User: The target is superoxide dismutase from Actinomycetes.

Target sequence: MIDRPSPFEAAQRAAGVLAARHRGDLHGAEALLASFPDEASKTRGFYLLAQLSLSLVCEQTGQTFGELIQELSTHLGQADGSLEPPDAPDR

Starting minibinder: NPPKTKYNFEVDVEFYDEDGEPDLDLNIRIRGTRLNATFRAPREDAIQHARALKGFFEHFFGADIDLSDFSFVEDGNHVDAVLVQELPPPPN

Computed backbone of the complex, before any changes:
Amino acid sequence: MIDRPSPFEAAQRAAGVLAARHRGDLHGAEALLASFPDEASKTRGFYLLAQLSLSLVCEQTGQTFGELIQELSTHLGQADGSLEPPDAPDR
Amino acid sequence: NPPKTKYNFEVDVEFYDEDGEPDLDLNIRIRGTRLNATFRAPREDAIQHARALKGFFEHFFGADIDLSDFSFVEDGNHVDAVLVQELPPPPN
């Protein structure tokens, strides 16, 4: 029986991955990333970490979450014009 | 103007298992100095989630939370939890 980490345990591990990469410990970061029992746990960990982190930024800056996300998405889209496939409905 | 003396923080997160049941349905709202947090999760995870929330609020918001401050209501295999607290204001 696989014992899946809780969303908060997964978020702690996800934060560990980022901390290792920040230190330049790429092997350690890859080992931590591989330690997630499945992709669902990995996704939950990074999602919860992002939500908590971005909400803390909103608290500090006074932005709403939507304002912060729209600003970030705009800059990310400008930095990578190839994010959308050529044949996607581009509205 | 003086530094910020009130909080404005919110989180709304929902995770489901393969059967479509909540693994964690979490709502946090801090306005001014009033903390309202609720979650719904499997019974076996409730204390673990409460501990994680306690640590988070104590670290980032200066809370002083005991696990008994959570109100837990069992509903079959799940628990609904509620925490309402007044927080110290942010440091100057």
């Amino acid at each position: 029986m696989i014992d899946r980490p809780s969303p908060f345990e997964a978020a702690q591990r996800a934060a560990g991955v980022l901390a290792a990469r920040h230190r330049g410990d790429l092997h350690g970061a890859e080992a931590l990333l591989a330690s997630f029992p499945d992709e669902a746990s990995k996704t939950r960990g990074f999602y919860l970490l992002a939500q908590l982190s971005l909400s803390l930024v909103c608290e500090q800056t006074g932005q709403t979450f939507g304002e912060l996300i729209q600003e970030l998405s705009t800059h990310l889209g400008q930095a990578d014009g190839s994010l959308e496939p050529p044949d996607a409905p581009d509205r | 103007n003086p530094p910020k003396t009130k909080y404005n923080f919110e989180v709304d997160v929902e995770f489901y298992d393969e059967d479509g049941e909540p693994d964690l349905d979490l709502n946090i709202r801090i306005r001014g100095t009033r903390l309202n947090a609720t979650f719904r999760a499997p019974r076996e995870d409730a204390i673990q989630h409460a501990r994680a929330l306690k640590g988070f609020f104590e670290h980032f918001f200066g809370a002083d939370i005991d696990l008994s401050d959570f109100s837990f209501v069992e509903d079959g295999n799940h628990v609904d939890a509620v925490l309402v607290q007044e927080l110290p204001p942010p440091p100057n």

Advisor: Every structure and binding outcome here comes from computation rather than experiment.

User: The first trial pairs Val13Ile with Leu53Trp in the binder. What happens?

Advisor: Predicted binding is weaker, so the starting sequence remains the working design. In the first strand, Ile13 keeps valine's contacts with target Tyr47 and Gln51 and adds Leu48. In the first helix, Trp53 still meets target Phe8 and adds Leu52, but binder Leu26 loses Phe8. The extra bulk may crowd the interface, though neither mutation can be blamed individually.

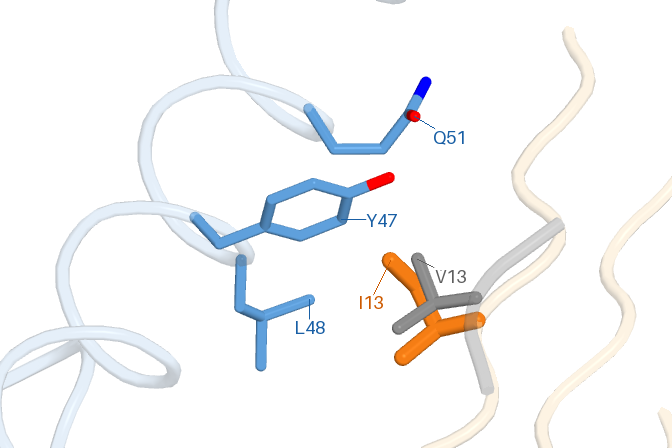
Val13Ile beside target Tyr47, Leu48 and Gln51, with the old side chain gray, the new one orange and target residues blue. Dashes in these pictures mark polar contacts in a single prediction; the text follows the consensus of the predictions, so the two can differ.

User: What about Phe60Met, in the first helix?

Advisor: Predicted binding is about the same, and the mutation is not kept. Both side chains rest against target Leu56, suggesting that this hydrophobic contact does not require a ring.

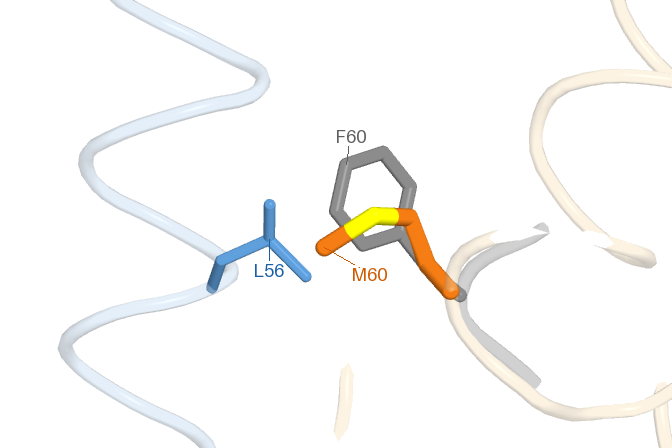
Phe60Met with target Leu56.

User: And Tyr7Trp, in the loop before the first strand?

Advisor: This is expected to help, and it joins the working design. Like tyrosine, tryptophan lies against target Glu59. Its broader ring may cover more of the glutamate's nonpolar stem.

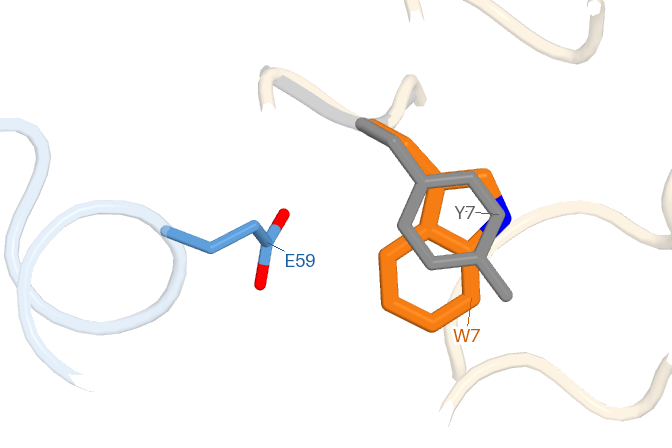
Tyr7Trp with target Glu59.

User: How does Trp7Arg compare?

Advisor: Predicted binding is much weaker, so Trp7 stays. Despite its opposite charge, arginine only grazes target Glu59. Backbone hydrogen bonds from binder Asn8 to target Glu59 and from binder Tyr16 to target Arg44 also disappear. The ring may have been steadying the adjoining strand.

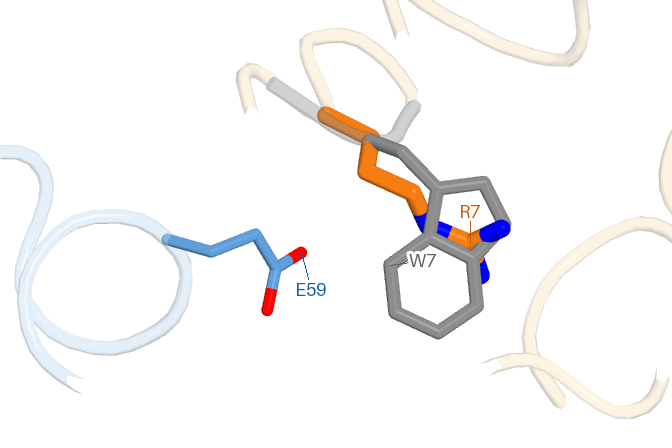
Trp7Arg with target Glu59.

User: What do Phe9Ile and Phe60Leu do together?

Advisor: The pair is expected to hurt badly and is dropped. Phe9, in the first strand, covered target Ser55, Leu56 and Glu59, while Phe60 also met Leu56. Shrinking both may leave that patch poorly covered, but the variant has no reliable modelled placement, so its contacts cannot be read or the mutations separated.

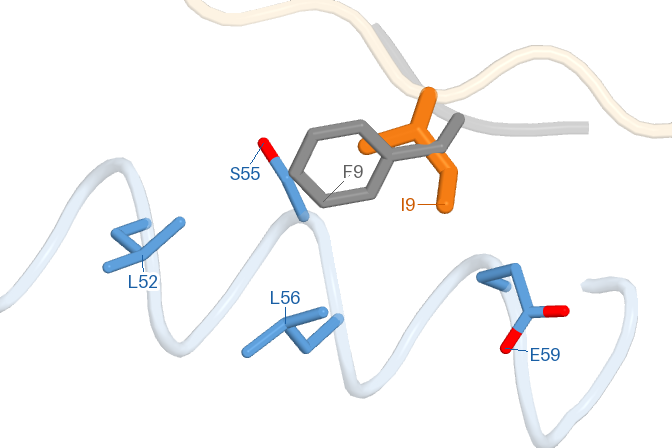
Phe9Ile with target Leu52, Ser55, Leu56 and Glu59.

User: What about Gln48Ser, in the first helix?

Advisor: It is expected to make little difference and is not adopted. Glutamine touched and hydrogen-bonded to target Glu9, whereas the shorter serine just brushes target Ser6. That hydrogen bond appears dispensable.

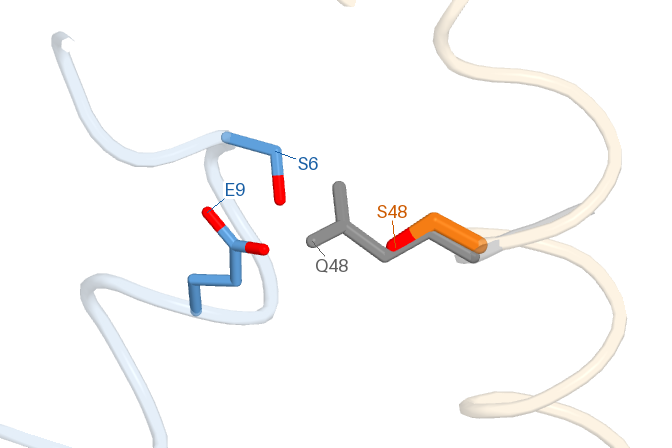
Gln48Ser with target Ser6 and Glu9.

User: And His49Asp, next door?

Advisor: The variant is expected to be a stronger binder and becomes the working design. Aspartate touches target Phe8, as histidine did. Elsewhere, binder Glu18 gains a salt bridge to target Arg4, and binder Asp23 settles against target Pro7. The benefit may therefore be indirect, through a small shift in how the binder sits.

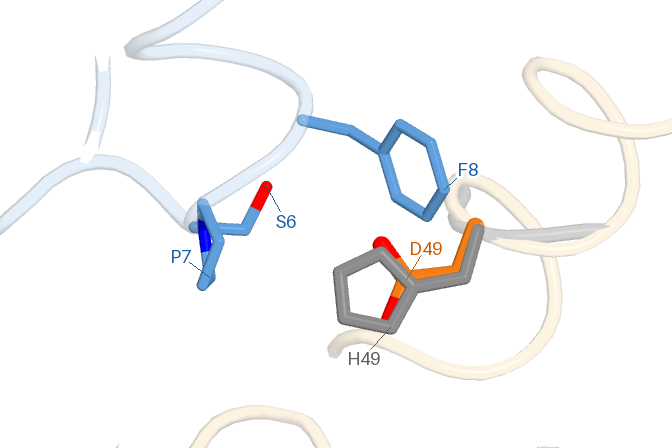
His49Asp with target Ser6, Pro7 and Phe8.

User: How does Leu53Pro fare in that helix?

Advisor: Predicted binding is far weaker, and leucine stays. Proline still touches target Phe8, and binder Leu26 and Ile28 gain contacts with target Leu48 and Phe8, respectively. However, binder Phe15 loses target Leu48, and the backbone hydrogen bonds from binder Asn8 and Tyr16 vanish. Proline lacks the amide hydrogen that helices rely on, so it may distort this one and shift the interface.

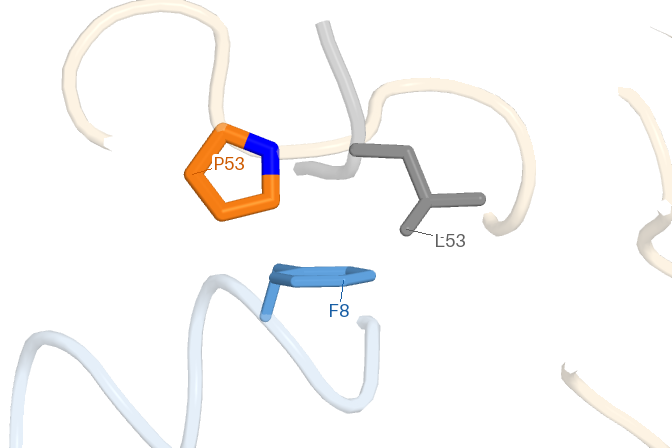
Leu53Pro with target Phe8, the old binder overlaid on the new pose.

User: What about Val79Ala, in the fifth strand?

Advisor: Predicted binding hardly changes, so valine is retained. Neither residue makes lasting contact with the target. Binder Lys4 gains packing against target Glu59, with no evident benefit.

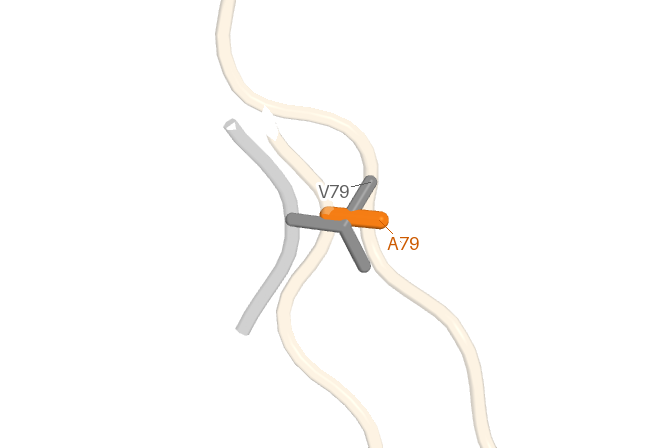
Val79Ala, with no target residue near enough to draw.

User: And Glu58Asn, in the first helix?

Advisor: This is expected to be neutral and is left out. Neither side chain consistently reaches the target, which probably explains why removing the charge matters so little.

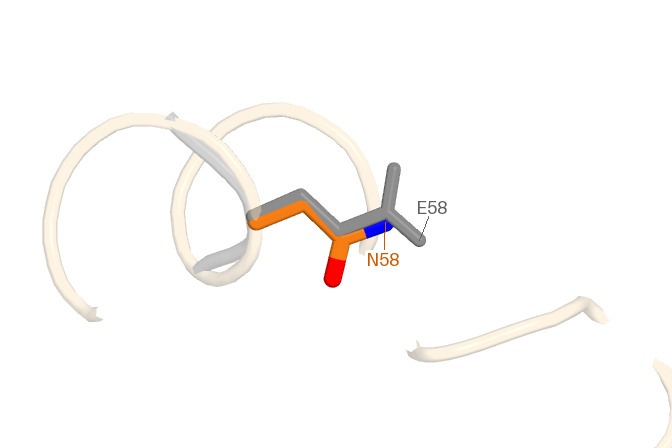
Glu58Asn, with no target residue close enough to show.

User: What does Asp45Thr do in the same helix?

Advisor: Predicted binding is similar, and Asp45 remains. Aspartate skimmed target Ser6, while threonine sits more firmly against it. A closer fit to this small polar residue seems to add little.

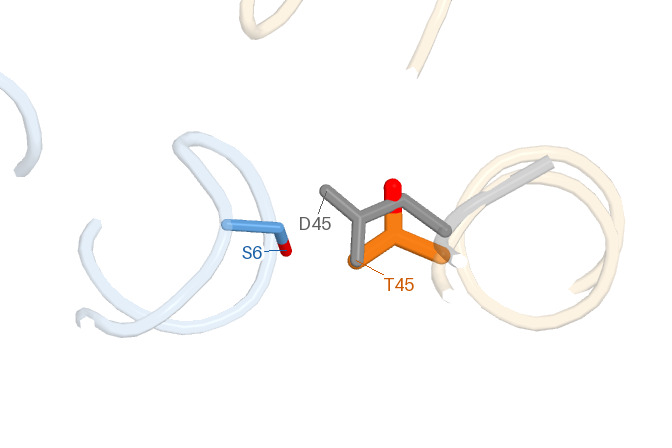
Asp45Thr with target Ser6.

User: What about Asp17Ser together with Leu26Ser?

Advisor: This is expected to be a much weaker binder and is set aside. Asp17, in a loop, lightly touched target Arg4 and Arg44, while Leu26, in the second strand, leaned on target Phe8. The variant cannot be placed with confidence. Losing a negative charge near arginines, a hydrophobic partner for Phe8, or both could be responsible.

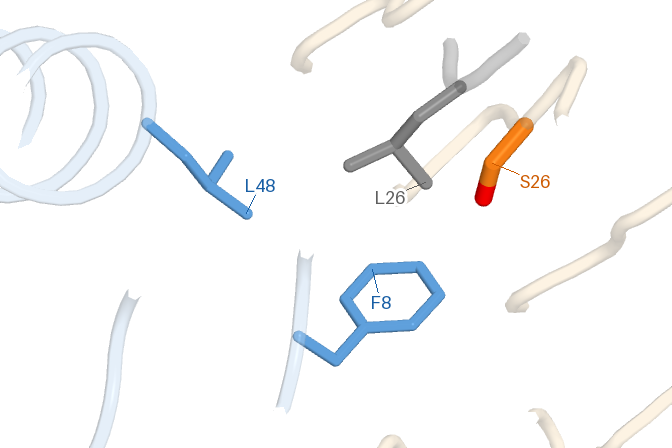
Leu26Ser with target Phe8 and Leu48.

User: How does Trp7Arg behave now that Asp49 is present?

Advisor: It is again expected to hurt greatly, so tryptophan stays. This time arginine lies against target Glu59 and forms a salt bridge. But binder Lys4 loses its own salt bridge to Glu59 and its hydrogen bond to that residue's backbone, and binder Asn8 loses its backbone bond too. Across both trials, charge appears a poor substitute for the ring.

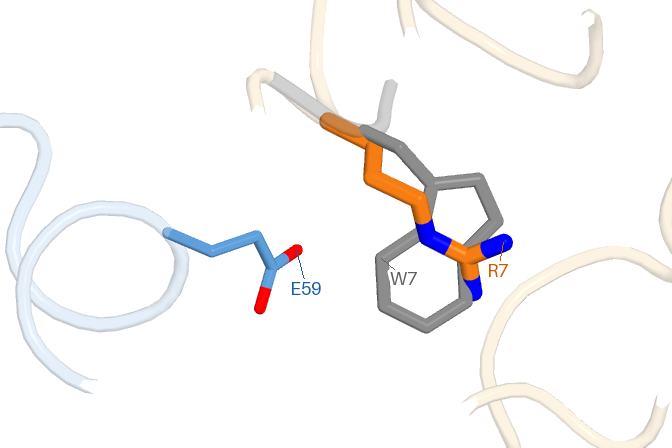
Trp7Arg with target Glu59.

User: And Lys6Gly combined with Asp23Leu?

Advisor: Predicted binding is stronger, and both enter the working design. Loop position 6 only grazes target Glu59 before and after. In the second strand, Asp23 touched target Pro7 and formed a salt bridge with Arg44, whereas leucine nestles against Arg4, Pro7 and Arg44. Binder Tyr16 loses its backbone bond to Arg44. Hydrophobic contact with the proline and arginine stems may outweigh the lost bonds, although glycine's flexibility could also contribute.

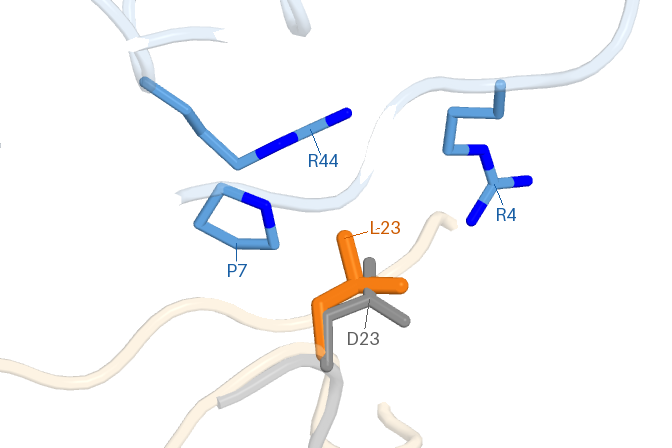
Asp23Leu with target Arg4, Pro7 and Arg44.

User: What happens with Asp45Gln?

Advisor: Predicted binding stays roughly level, so it is not kept. Both residues now rest on target Ser6, and binder Val13 picks up target Tyr47. As with threonine, this position seems tolerant of different polar side chains.

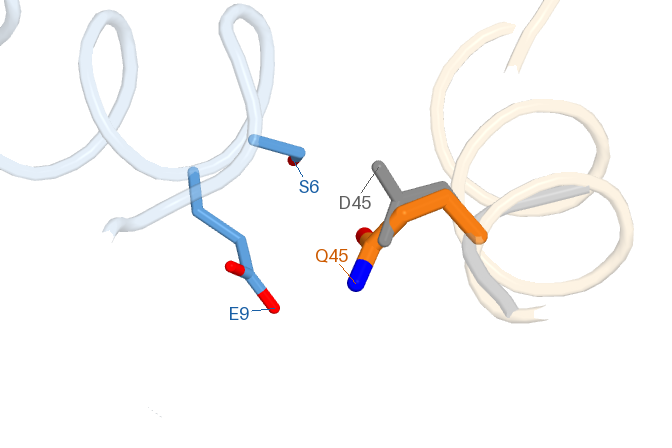
Asp45Gln with target Ser6 and Glu9.

User: How about Glu10Asp, in the first strand?

Advisor: Little change is expected, and Glu10 stays. Both residues hydrogen-bond to target Ser55 through their backbone, so side-chain length probably matters little.

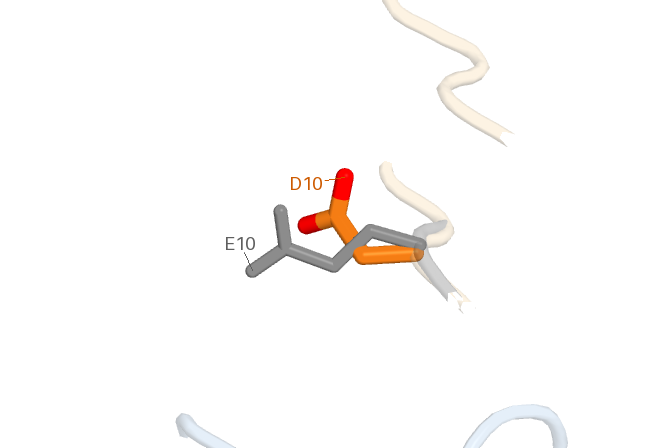
Glu10Asp, with no target residue near enough to draw.

User: And Glu18Phe, in the loop after that strand?

Advisor: Predicted binding is essentially unchanged, and glutamate is retained. Phenylalanine gives up the salt bridge to target Arg4 and finds no stable contact. That bridge thus seems to contribute little here, and may not explain the earlier gain from His49Asp.

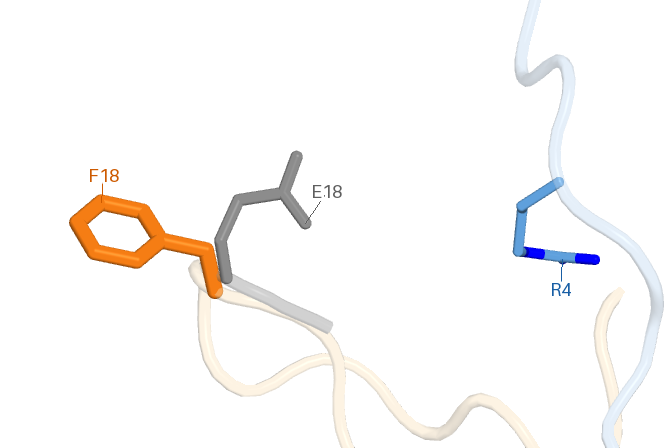
Glu18Phe with target Arg4.

User: What does Phe60Tyr do?

Advisor: It is expected neither to help nor to hurt, so Phe60 remains. Tyrosine meets target Leu56 just as phenylalanine and methionine do, and its hydroxyl gains no bond to the target.

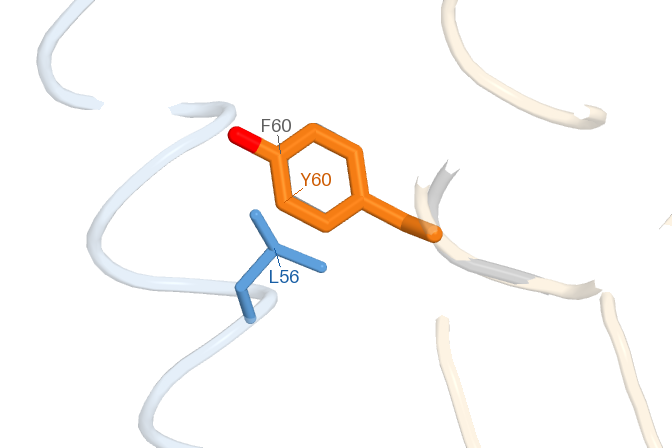
Phe60Tyr with target Leu56.

User: And Phe56Tyr, one helical turn away?

Advisor: Predicted binding is comparable, and the mutation is not adopted. Tyrosine preserves the contacts with target Leu52 and Leu56 and adds a hydrogen bond to the backbone of Leu52, while binder Val13 trades target Gln51 for Tyr47. The new bond may merely repay the cost of removing water from the hydroxyl.

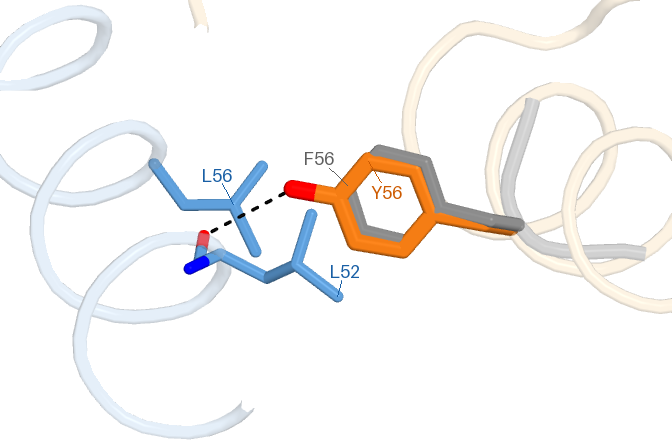
Phe56Tyr with target Leu52 and Leu56.

User: Which design comes out best overall?

Advisor: The one carrying Lys6Gly, Tyr7Trp, Asp23Leu and His49Asp. It is expected to be a far stronger binder than the starting design, and its interface is modelled with confidence.

Final sequence: NPPKTGWNFEVDVEFYDEDGEPLLDLNIRIRGTRLNATFRAPREDAIQDARALKGFFEHFFGADIDLSDFSFVEDGNHVDAVLVQELPPPPN

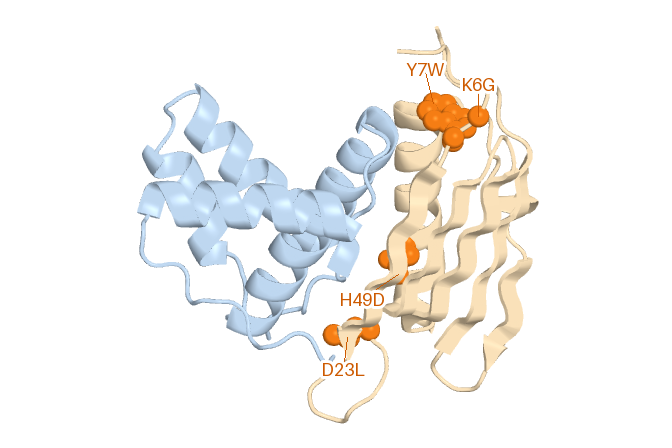
The whole final complex, with the target pale blue, the binder pale orange and side chains that differ from the start as orange spheres.

User: What does this target want from a binder?

Advisor: The predictions favor hydrophobic coverage of two patches. Target Pro7 and Phe8 are met by binder Phe15, Leu23, Leu24, Leu26, Ala52 and Leu53, with Asp49 preferred to histidine alongside. Target Leu52 and Leu56 are covered by binder Phe9, Phe56, Phe60 and Phe61. Position 56 also accepts tyrosine, and position 60 tyrosine or methionine.

Along the binder's first strand, Asn8 and Glu10 make backbone bonds to target Glu59 and Ser55, Val11 and Val13 meet Gln51, and Phe15 reaches Arg44, Tyr47 and Leu48. Beside target Glu59, the predictions favor a large ring at binder position 7, with Lys4 supplying the salt bridge. Leu23 is favored in combination with Gly6, while binder positions 18, 45 and 48 look flexible.

They argue against arginine at binder position 7 and proline at 53. Also disfavored, though only tried as pairs, are enlarging 13 and 53, shrinking 9 and 60, and placing serine at 17 and 26.